# Minibinder Recognition of a Strand-and-Loop Surface on CutA

The target is the periplasmic divalent cation tolerance protein CutA from Sphingomonadales; the chain used here may be one domain of it.

Target sequence: MGRTCAGTARVSDNGAALIWCPFPDVESAKAAAQVLLEERLVACANIAPAMTSVFRYKDKVQSATEAGALFKTTGALLDAAIERLAALHPYDTPAISGWHADSAPQTTVGWLHDETVGGD

The surface covered by the binder is built mainly from strands and loops. One strand offers the aromatic side chains of F55 and Y57, with R56 between them and K58 just beyond. Beside it runs a loop rich in proline and aromatic residues, from H89 through P90, Y91, D92 and T93 to A95. P24, in another loop, and the helical residues A86 and A87 complete the main contact area. The surface therefore mixes greasy patches, exposed backbone and a few charges.

The binder is a 67-residue minibinder made of helices.

Starting design: GSSNLPPMSEEELRRLLEDFLDNHGKLHGAVIRVAFMEHMEELGFSPEQAREAFKLYLELARRRKAQ

Computed backbone of the complex, before any changes:
């Protein structure tokens, strides 16, 4: 995939990537974010302090209040950041999802690379 | 120091939390919180006591992963 001259980057290992993960509370989300940032596997984390998670348990639909975290990294680091996040998360089977952004401003992509390992 | 935890020793509480982790730690995502709160309620914990115990459970679970 090539870049455009218009200041956006397309989907690629050089582009932006995102990770969404619920956490049991803000404190656990901040703890994981601290480590990922120190290790430069992500450039930032946006933490939503309260969300309602809805799911089935014992054949009933149930809910819990959790925190949600959105981590931002490069496409090249997506899998490594997910693997590290899974190791840091207090649950053995955390609900982690990651994806490549279809596009992002080049200034955003440049910032992600500057703040992560292997940054240009 | 002193806290609003249930009337048991810290050692007894940690053993309870480790037992829960062993028996339920593989539950997916948010299910763990619901299972934990149900378990603590069955043992007579107040909601506040259960919330405080859950913080300790999360610390224990993290330590076990880190060894």
């Amino acid at each position: 995939m090539g870049r455009t001259c218009a200041g956006t980057a397309r989907v690629s290992d050089n582009g932006a990537a995102l990770i969404w993960c619920p956490f049991p509370d803000v404190e656990s989300a901040k703890a994981a974010a601290q480590v990922l940032l120190e290790e430069r596997l992500v450039a930032c984390a946006n933490i939503a302090p309260a969300m309602t998670s809805v799911f089935r348990y014992k054949d009933k639909v149930q809910s819990a209040t959790e925190a949600g975290a959105l981590f931002k990294t490069t496409g090249a680091l997506l899998d490594a950041a997910i693997e590290r996040l899974a190791a840091l998360h207090p649950y053995d089977t955390p609900a982690i999802s990651g994806w490549h952004a279809d596009s992002a401003p080049q200034t955003t992509v440049g910032w992600l690379h500057d703040e992560t390992v292997g940054g240009d | 120091g002193s806290s609003n935890l249930p009337p048991m020793s810290e050692e007894e509480l940690r053993r309870l939390l480790e037992d829960f982790l062993d028996n339920h730690g593989k539950l997916h995502g948010a299910v763990i919180r619901v299972a934990f709160m149900e378990h603590m309620e069955e043992l007579g914990f107040s909601p506040e006591q259960a919330r405080e115990a859950f913080k300790l459970y999360l610390e224990l679970a993290r330590r076990r992963k880190a060894q």

In the starting model, helix 2 of the binder lies against the target's strand. V31 and V34 pack on F55 and Y57, I32 packs on Y91, and E38 forms a salt bridge with K58. The side chain of R33 hydrogen-bonds to the backbone of P24. The binder loop before this helix, K26 to G29, meets T93. From helix 3, L58 and R62 reach P90, while the side chain of K65 hydrogen-bonds to the backbone of A86, H89 and Y91.

Nothing here was tested at the bench: the structures and every effect on binding are model predictions. Each candidate is compared with the running best, which is replaced only when a candidate is predicted to be better.

## V31P and K65L

This candidate combined V31P in helix 2 with K65L in helix 3, and its predicted binding was reduced. V31 had packed on the target's F55 and Y57, and K65 had hydrogen-bonded to the backbone of A86, H89 and Y91 while packing on A87 and H89. The model gave no dependable placement for either new side chain. A likely factor is that leucine, being uncharged and nonpolar, cannot replace lysine's hydrogen bonds, but the proline came with it and the two effects cannot be separated. The starting design remained the running best.

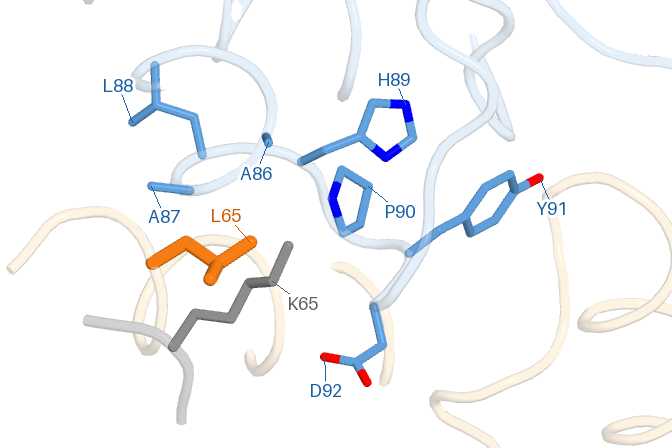
Close-up of K65L, with the old side chain in gray, the new one in orange and target residues A86, A87, L88, H89, P90, Y91 and D92 in blue. Here and below, any dashes link polar atoms that lie close in one sampled model; the description keeps to bonds found in a majority of the models.

## E38W and L58A

With E38W in helix 2 and L58A in helix 3, predicted binding was essentially unchanged. E38 had formed a salt bridge with the target's K58; W38 packed on Y57 and Q62 instead. L58 had packed on P24 and P90, and the smaller A58 kept only P90. Around them, L27 gained packing on Y57 and L21 on D92, while H28 lost its hydrogen bond to the backbone of T93. The aromatic packing of tryptophan may have offset the lost charge pairing, though the pair of edits hides what each one did. The running best was kept, with E38 and L58.

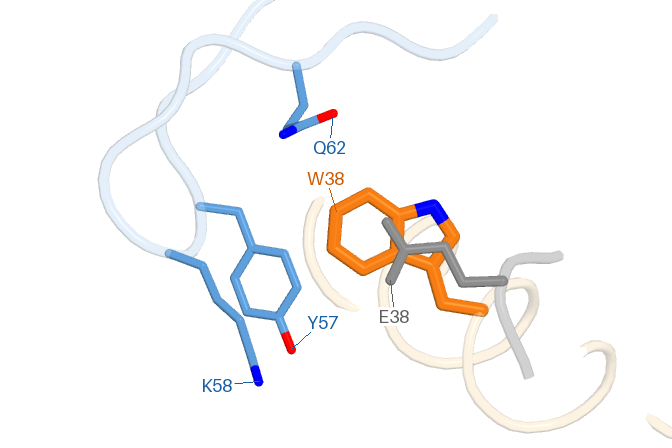
Close-up of E38W, with target residues Y57, K58 and Q62.

## G29W

G29W, a single edit in the loop before helix 2, was predicted to impair binding. G29 has no side chain, and its backbone had hydrogen-bonded to the backbone of the target's T93. W29 could not be placed with confidence, so the fate of that bond is unclear. The probable difficulty is size: tryptophan puts the bulkiest of side chains where there had been none, close to the target. Because nothing else changed, the predicted loss belongs to this edit. G29 stayed in the running best.

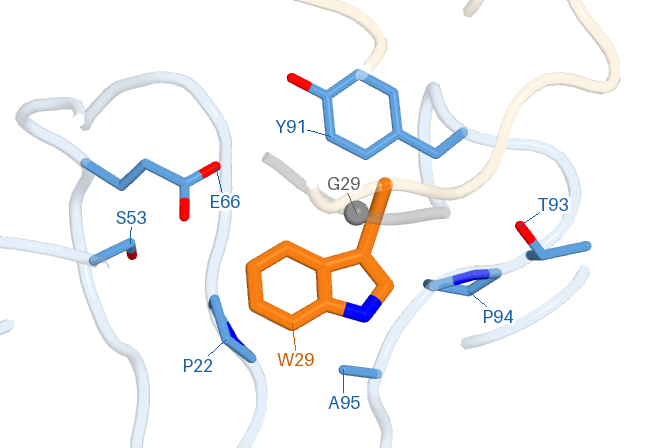
Close-up of G29W, with target residues P22, S53, E66, Y91, T93, P94 and A95.

## G29N and L58F

The candidate with G29N in the loop and L58F in helix 3 was inferior by the score. As before, G29 had contributed a backbone-to-backbone hydrogen bond with T93, and L58 had packed on P24 and P90. Neither N29 nor F58 settled into a trustworthy position in the model. Asparagine is far smaller than tryptophan but still adds a polar side chain to a spot that had none, which may have contributed. Phenylalanine is also larger than leucine, so the loss cannot be assigned to one edit. The running best was unaltered.

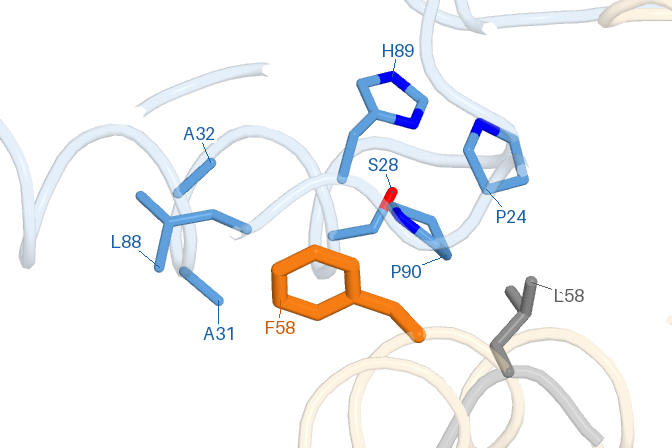
Close-up of L58F, with target residues P24, S28, A31, A32, L88, H89 and P90.

## L21Y and V31R

L21Y, in helix 1, was paired with V31R, in helix 2, and predicted binding was improved. L21 had made no steady contact with the target; Y21 packed on D92 and hydrogen-bonded to it. R31 kept the packing on F55 and Y57 that V31 had provided, and its side chain added a hydrogen bond to the backbone of R56. Arginine probably suits this spot because its long chain can lie against aromatic rings while its polar end finds a partner. H28 lost its hydrogen bond to the backbone of T93, evidently a tolerable price. Both edits were carried forward, though their shares of the gain are unknown.

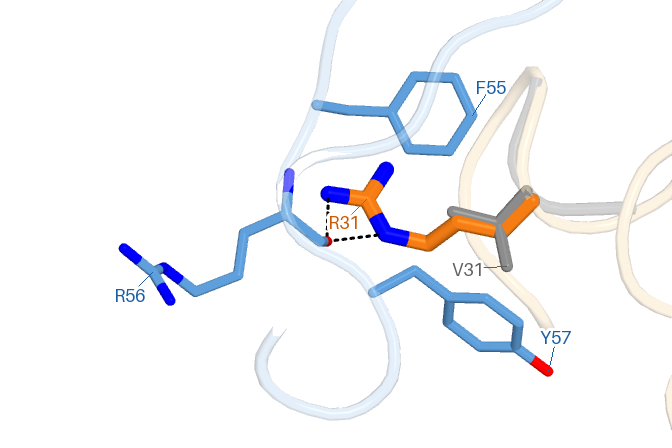
Close-up of V31R, with target residues F55, R56 and Y57.

## Y21R and I32V

Y21R in helix 1 and I32V in helix 2 made a candidate that was superior by the score. The listed contacts do not readily show why. Y21 had packed on and hydrogen-bonded to D92, whereas R21 only grazed that residue in this model. V32 still packed on Y91, as I32 had. Elsewhere, F54 gained contact with Y91 and A61 with P90, while K65 lost its packing on Y91 and D92. Opposite charges on R21 and D92 could help even without close contact, but that is an inference, and I32V may have mattered as much. Both edits joined the running best.

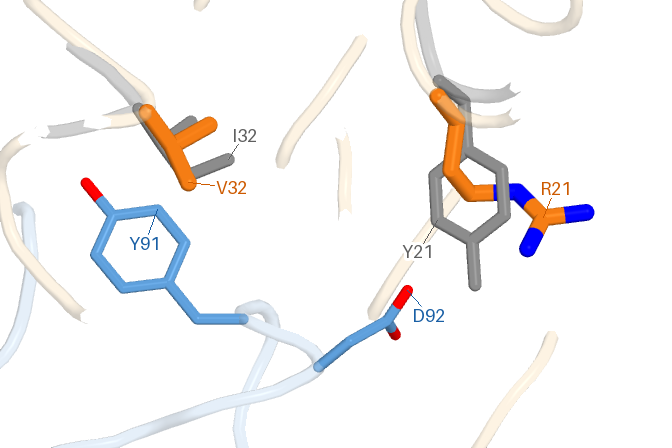
Close-up of Y21R and I32V, with target residues Y91 and D92.

## P6A

P6A, in the loop ahead of helix 1, left predicted binding about the same. Neither P6 nor A6 made a steady contact with the target, and no other contact was listed as changing. Proline and alanine differ in how they constrain the chain, but no consequence of that is visible here. The simplest inference is that this position lies too far from the interface to matter much. The running best kept P6.

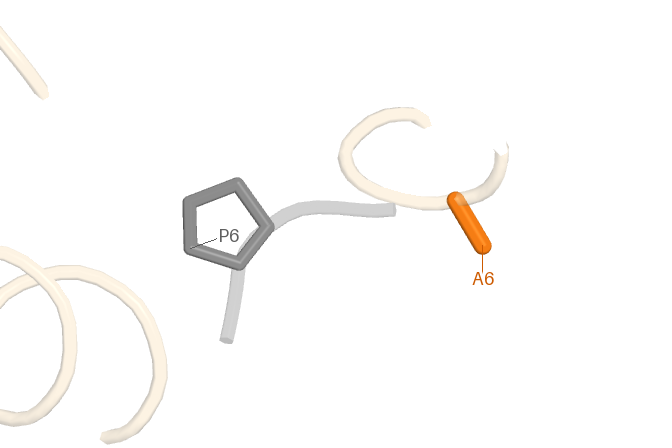
Close-up of P6A, with the old binder laid onto the new pose and no target residue near enough to be drawn.

## G29Y and A61V

For G29Y in the loop together with A61V in helix 3, predicted binding was stronger. Y29 retained the backbone-to-backbone hydrogen bond with T93 and added much around it, packing on P22, S53, F55 and A95 and hydrogen-bonding to S53. V61 packed on P90, as A61 had. L58 gained packing on Y91 and A35 on Y57, while F54 lost Y91 and K65 lost H89. Valine's extra bulk may have filled the space against the proline better, yet the more conspicuous new contacts came from the tyrosine. The pairing leaves the credit open. Both edits were carried forward.

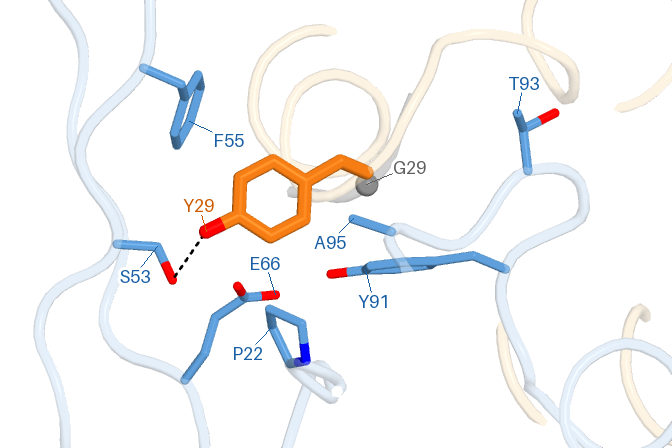
Close-up of G29Y, with target residues P22, S53, F55, E66, Y91, T93 and A95.

## R33H and L58F

R33H in helix 2 and L58F in helix 3 were tried together, and predicted binding was far weaker. On contacts alone this is surprising. H33 packed on P24, A64 and Y91 and hydrogen-bonded to Y91, and F58 touched the same P24, P90 and Y91 as L58 had. What disappeared was the side-chain hydrogen bond from R33 to the backbone of P24, along with the bond between Y29 and S53. Histidine is shorter than arginine and less reliably charged, which may be part of the cause. The running best held on to R33 and L58.

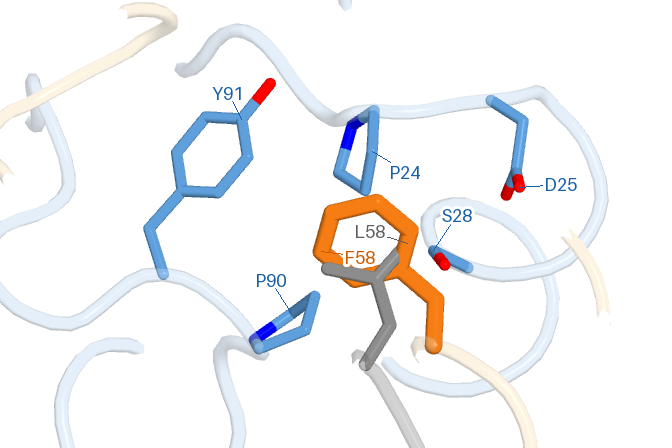
Close-up of L58F, with target residues P24, D25, S28, P90 and Y91.

## R31D and V61W

Putting R31D in helix 2 and V61W in helix 3 was predicted to impair binding severely. R31 had packed on F55 and Y57 and hydrogen-bonded to the backbone of R56; V61 had packed on P90. The model could not place D31 or W61 reliably. Aspartate is short and negatively charged, so it probably cannot cover the aromatic pair as arginine's long chain does. Tryptophan is also much larger than valine, and this candidate does not reveal which edit did more harm. Neither was retained.

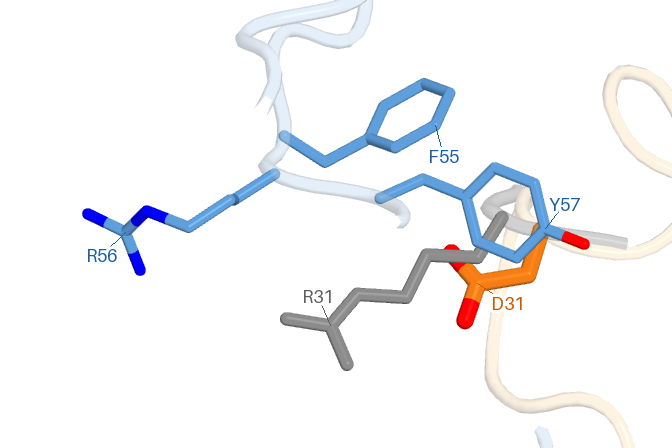
Close-up of R31D, with target residues F55, R56 and Y57.

## R31I and K65W

The edits here were R31I in helix 2 and K65W in helix 3, and the candidate was much inferior by the score. R31 had combined packing on F55 and Y57 with a hydrogen bond to the backbone of R56. K65 had hydrogen-bonded to the backbone of A86, H89 and Y91 and packed on A87. Both replacements were left without a reliable position. Isoleucine resembles the valine once found at position 31, so losing lysine's slim, charged side chain may weigh more heavily, though the two edits were not tested apart. R31 and K65 remained.

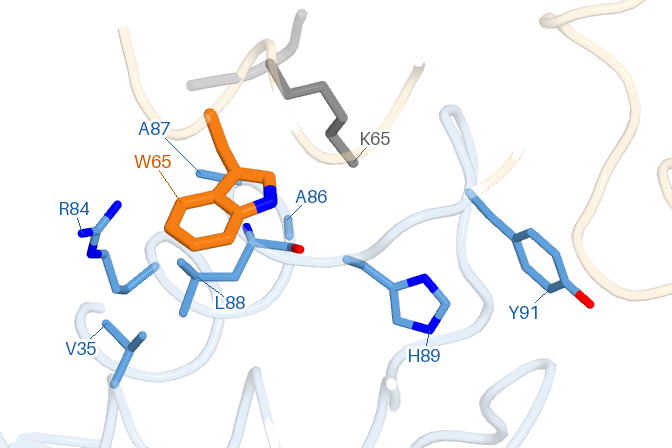
Close-up of K65W, with the variant laid onto the earlier design's pose and target residues V35, R84, A86, A87, L88, H89 and Y91.

## R33Q and V61A

When R33Q in helix 2 was joined by V61A in helix 3, predicted binding was weaker. R33 had hydrogen-bonded to the backbone of P24; Q33 made only glancing contact with P24, A64, T65, E66 and Y91. A61 still packed on P90, though with a smaller side chain than V61. F54 gained P24, R62 gained S28 and K65 gained L88, while L58 lost Y91. Glutamine is polar but shorter and uncharged, so it probably makes a poor stand-in for arginine. The return to alanine may have cost something too. The running best did not change.

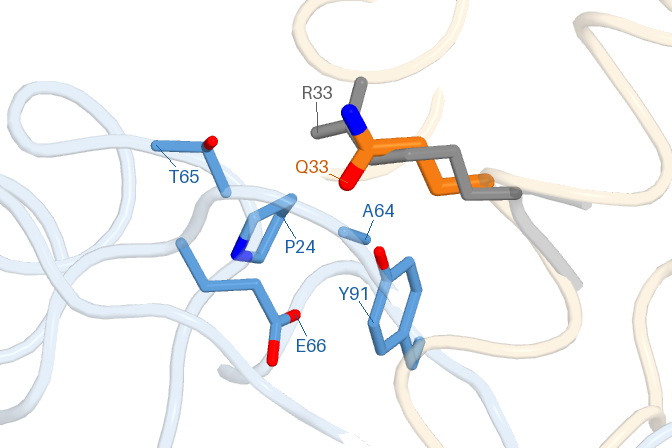
Close-up of R33Q, with target residues P24, A64, T65, E66 and Y91.

## L27I and A35M

L27I sits in the loop and A35M in helix 2; together they reduced predicted binding sharply. L27 had packed on Y57, whereas I27 merely brushed T93. M35 still packed on Y57, as A35 had. The backbone hydrogen bond from K26 to T93 was lost, as were the contacts of Y29 with S53, although Y29 gained packing on Y91 and E38 a hydrogen bond to Y57. Methionine is much larger than alanine and may have crowded the helix against the strand, but the loop edit could equally be responsible. L27 and A35 stayed in place.

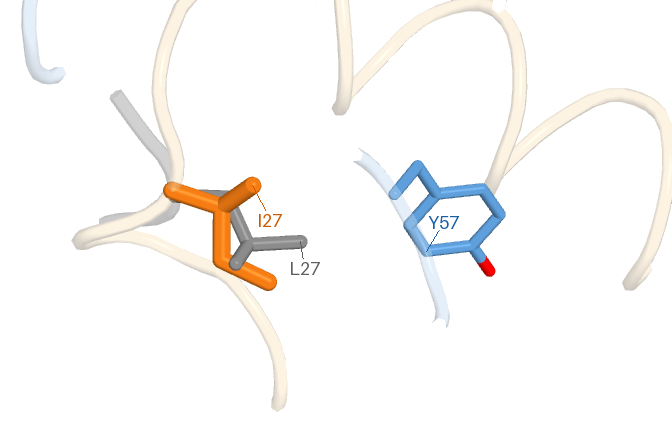
Close-up of L27I, with target residue Y57.

## K26L and R33M

The combination of K26L in the loop and R33M in helix 2 was predicted to bind far more weakly. K26 had used its backbone, not its side chain, to hydrogen-bond to T93, while R33 had used its side chain to reach the backbone of P24. No dependable pose emerged for L26 or M33. Methionine has neither arginine's charge nor its hydrogen-bonding ability, a plausible source of the loss, but the contribution of L26 is unresolved. The running best retained K26 and R33.

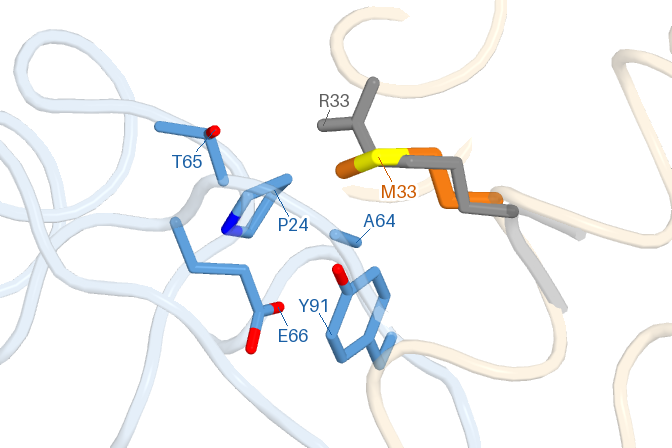
Close-up of R33M, with target residues P24, A64, T65, E66 and Y91.

## D22E

Predicted binding was unchanged by D22E, a lone edit in helix 1. Neither the aspartate nor the glutamate made a steady contact with the target, and no contact elsewhere was listed as shifting. The edit lengthens the side chain slightly and preserves its negative charge, so a neutral result is what one might expect away from the interface. D22 was kept.

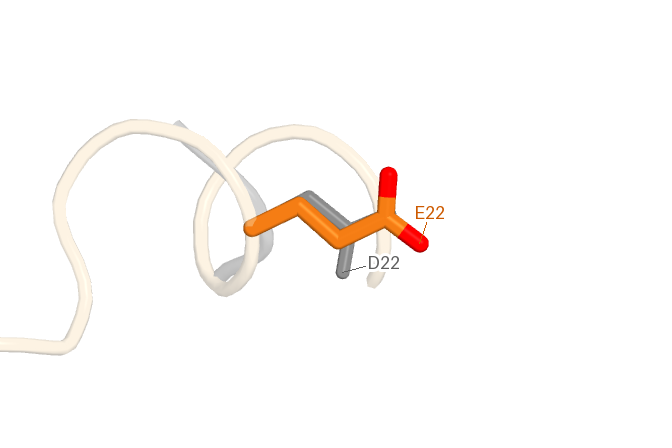
Close-up of D22E, with no target residue near enough to be drawn.

## Y29G

Y29G returned the loop position to glycine while leaving the rest of the running best intact, and predicted binding was improved. Y29 had packed on P22, S53, F55 and A95 and hydrogen-bonded to S53. G29 gave all of that up and kept only the backbone-to-backbone hydrogen bond with T93. Contacts alone therefore do not explain the gain; perhaps the bulky side chain carried a cost that the contact list does not show. As a single edit, it shows that the model prefers glycine here, with V61 present. G29 was carried forward.

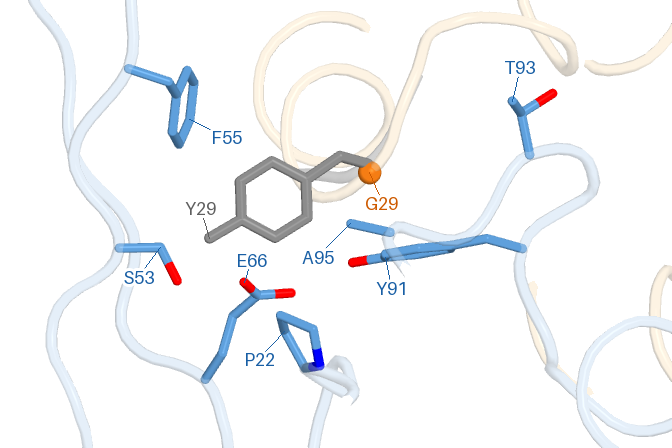
Close-up of Y29G, with target residues P22, S53, F55, E66, Y91, T93 and A95.

## R21Y and R62L

Combining R21Y in helix 1 with R62L in helix 3 gave a candidate with weaker predicted binding. In the running best R21 now formed a salt bridge with D92; Y21 packed on D92 and hydrogen-bonded to it instead. L62 still packed on P90, as R62 had. K26 picked up a salt bridge with D92, and K65 lost its packing on A87. Tyrosine lacks the positive charge that pairs with the aspartate, which may account for part of the loss, but R62L could also have contributed. Both arginines were kept.

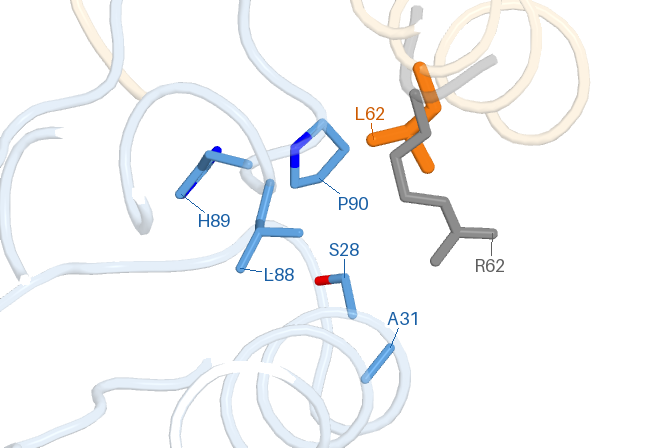
Close-up of R62L, with target residues S28, A31, L88, H89 and P90.

## R21Y and H39E

R21Y in helix 1 appeared again, now alongside H39E in helix 2, and predicted binding was greatly reduced. Y21 again exchanged the salt bridge with D92 for packing and a hydrogen bond, and K26 again formed a salt bridge with D92. Neither H39 nor E39 made a steady contact with the target. Losing arginine's charge beside D92 may have hurt, but the contacts do not explain the size of the drop. The running best stood, with R21 and H39.

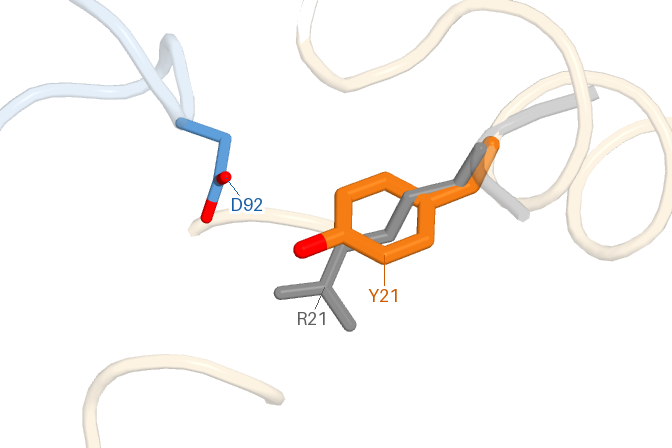
Close-up of R21Y, with target residue D92.

## The best design

The overall best design is the one that emerged from Y29G. It differs from the start by L21R, V31R, I32V and A61V, and its predicted binding is far stronger than that of the starting design.

Final design: GSSNLPPMSEEELRRLLEDFRDNHGKLHGARVRVAFMEHMEELGFSPEQAREAFKLYLELVRRRKAQ

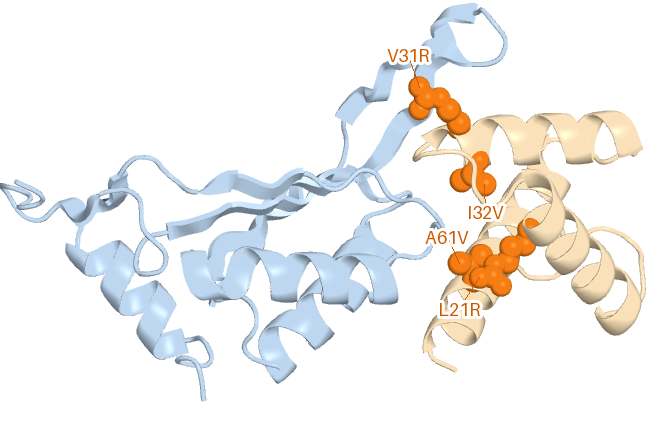
The whole final complex, with the target in pale blue, the binder in pale orange and the side chains that differ from the start as orange spheres.

## What this surface asks of a binder

The predictions favor a helix laid along the strand of F55 and Y57. At binder position 31, they favor a long side chain that can pack on those rings and also hydrogen-bond to the backbone of R56. Arginine did both; candidates with proline, aspartate or isoleucine there fared worse, always with a second edit. Position 33 also favors arginine, whose side chain reaches the backbone of P24. Histidine, glutamine and methionine all accompanied losses, even when histidine made new contacts.

Opposite the loop from H89 to A95, the predictions favor lysine at position 65, where it hydrogen-bonds to the target's backbone; leucine and tryptophan both appeared in weaker candidates. Next to D92, a positive charge at position 21 looks preferable to tyrosine, although every comparison involved another edit. Against P90, a mid-sized valine at position 61 appeared in better company than alanine or tryptophan, with the same reservation. Leucine at position 58 is a sensible default: phenylalanine came with losses, while alanine came with no net change.

The clearest lesson concerns position 29, which meets T93 through its backbone. Glycine is favored over tryptophan and tyrosine in single-edit comparisons, even though tyrosine made many more contacts. The predictions thus advise against filling that tight loop with bulk, against trading away side chains that reach the target's backbone, and against judging an edit by its contacts alone.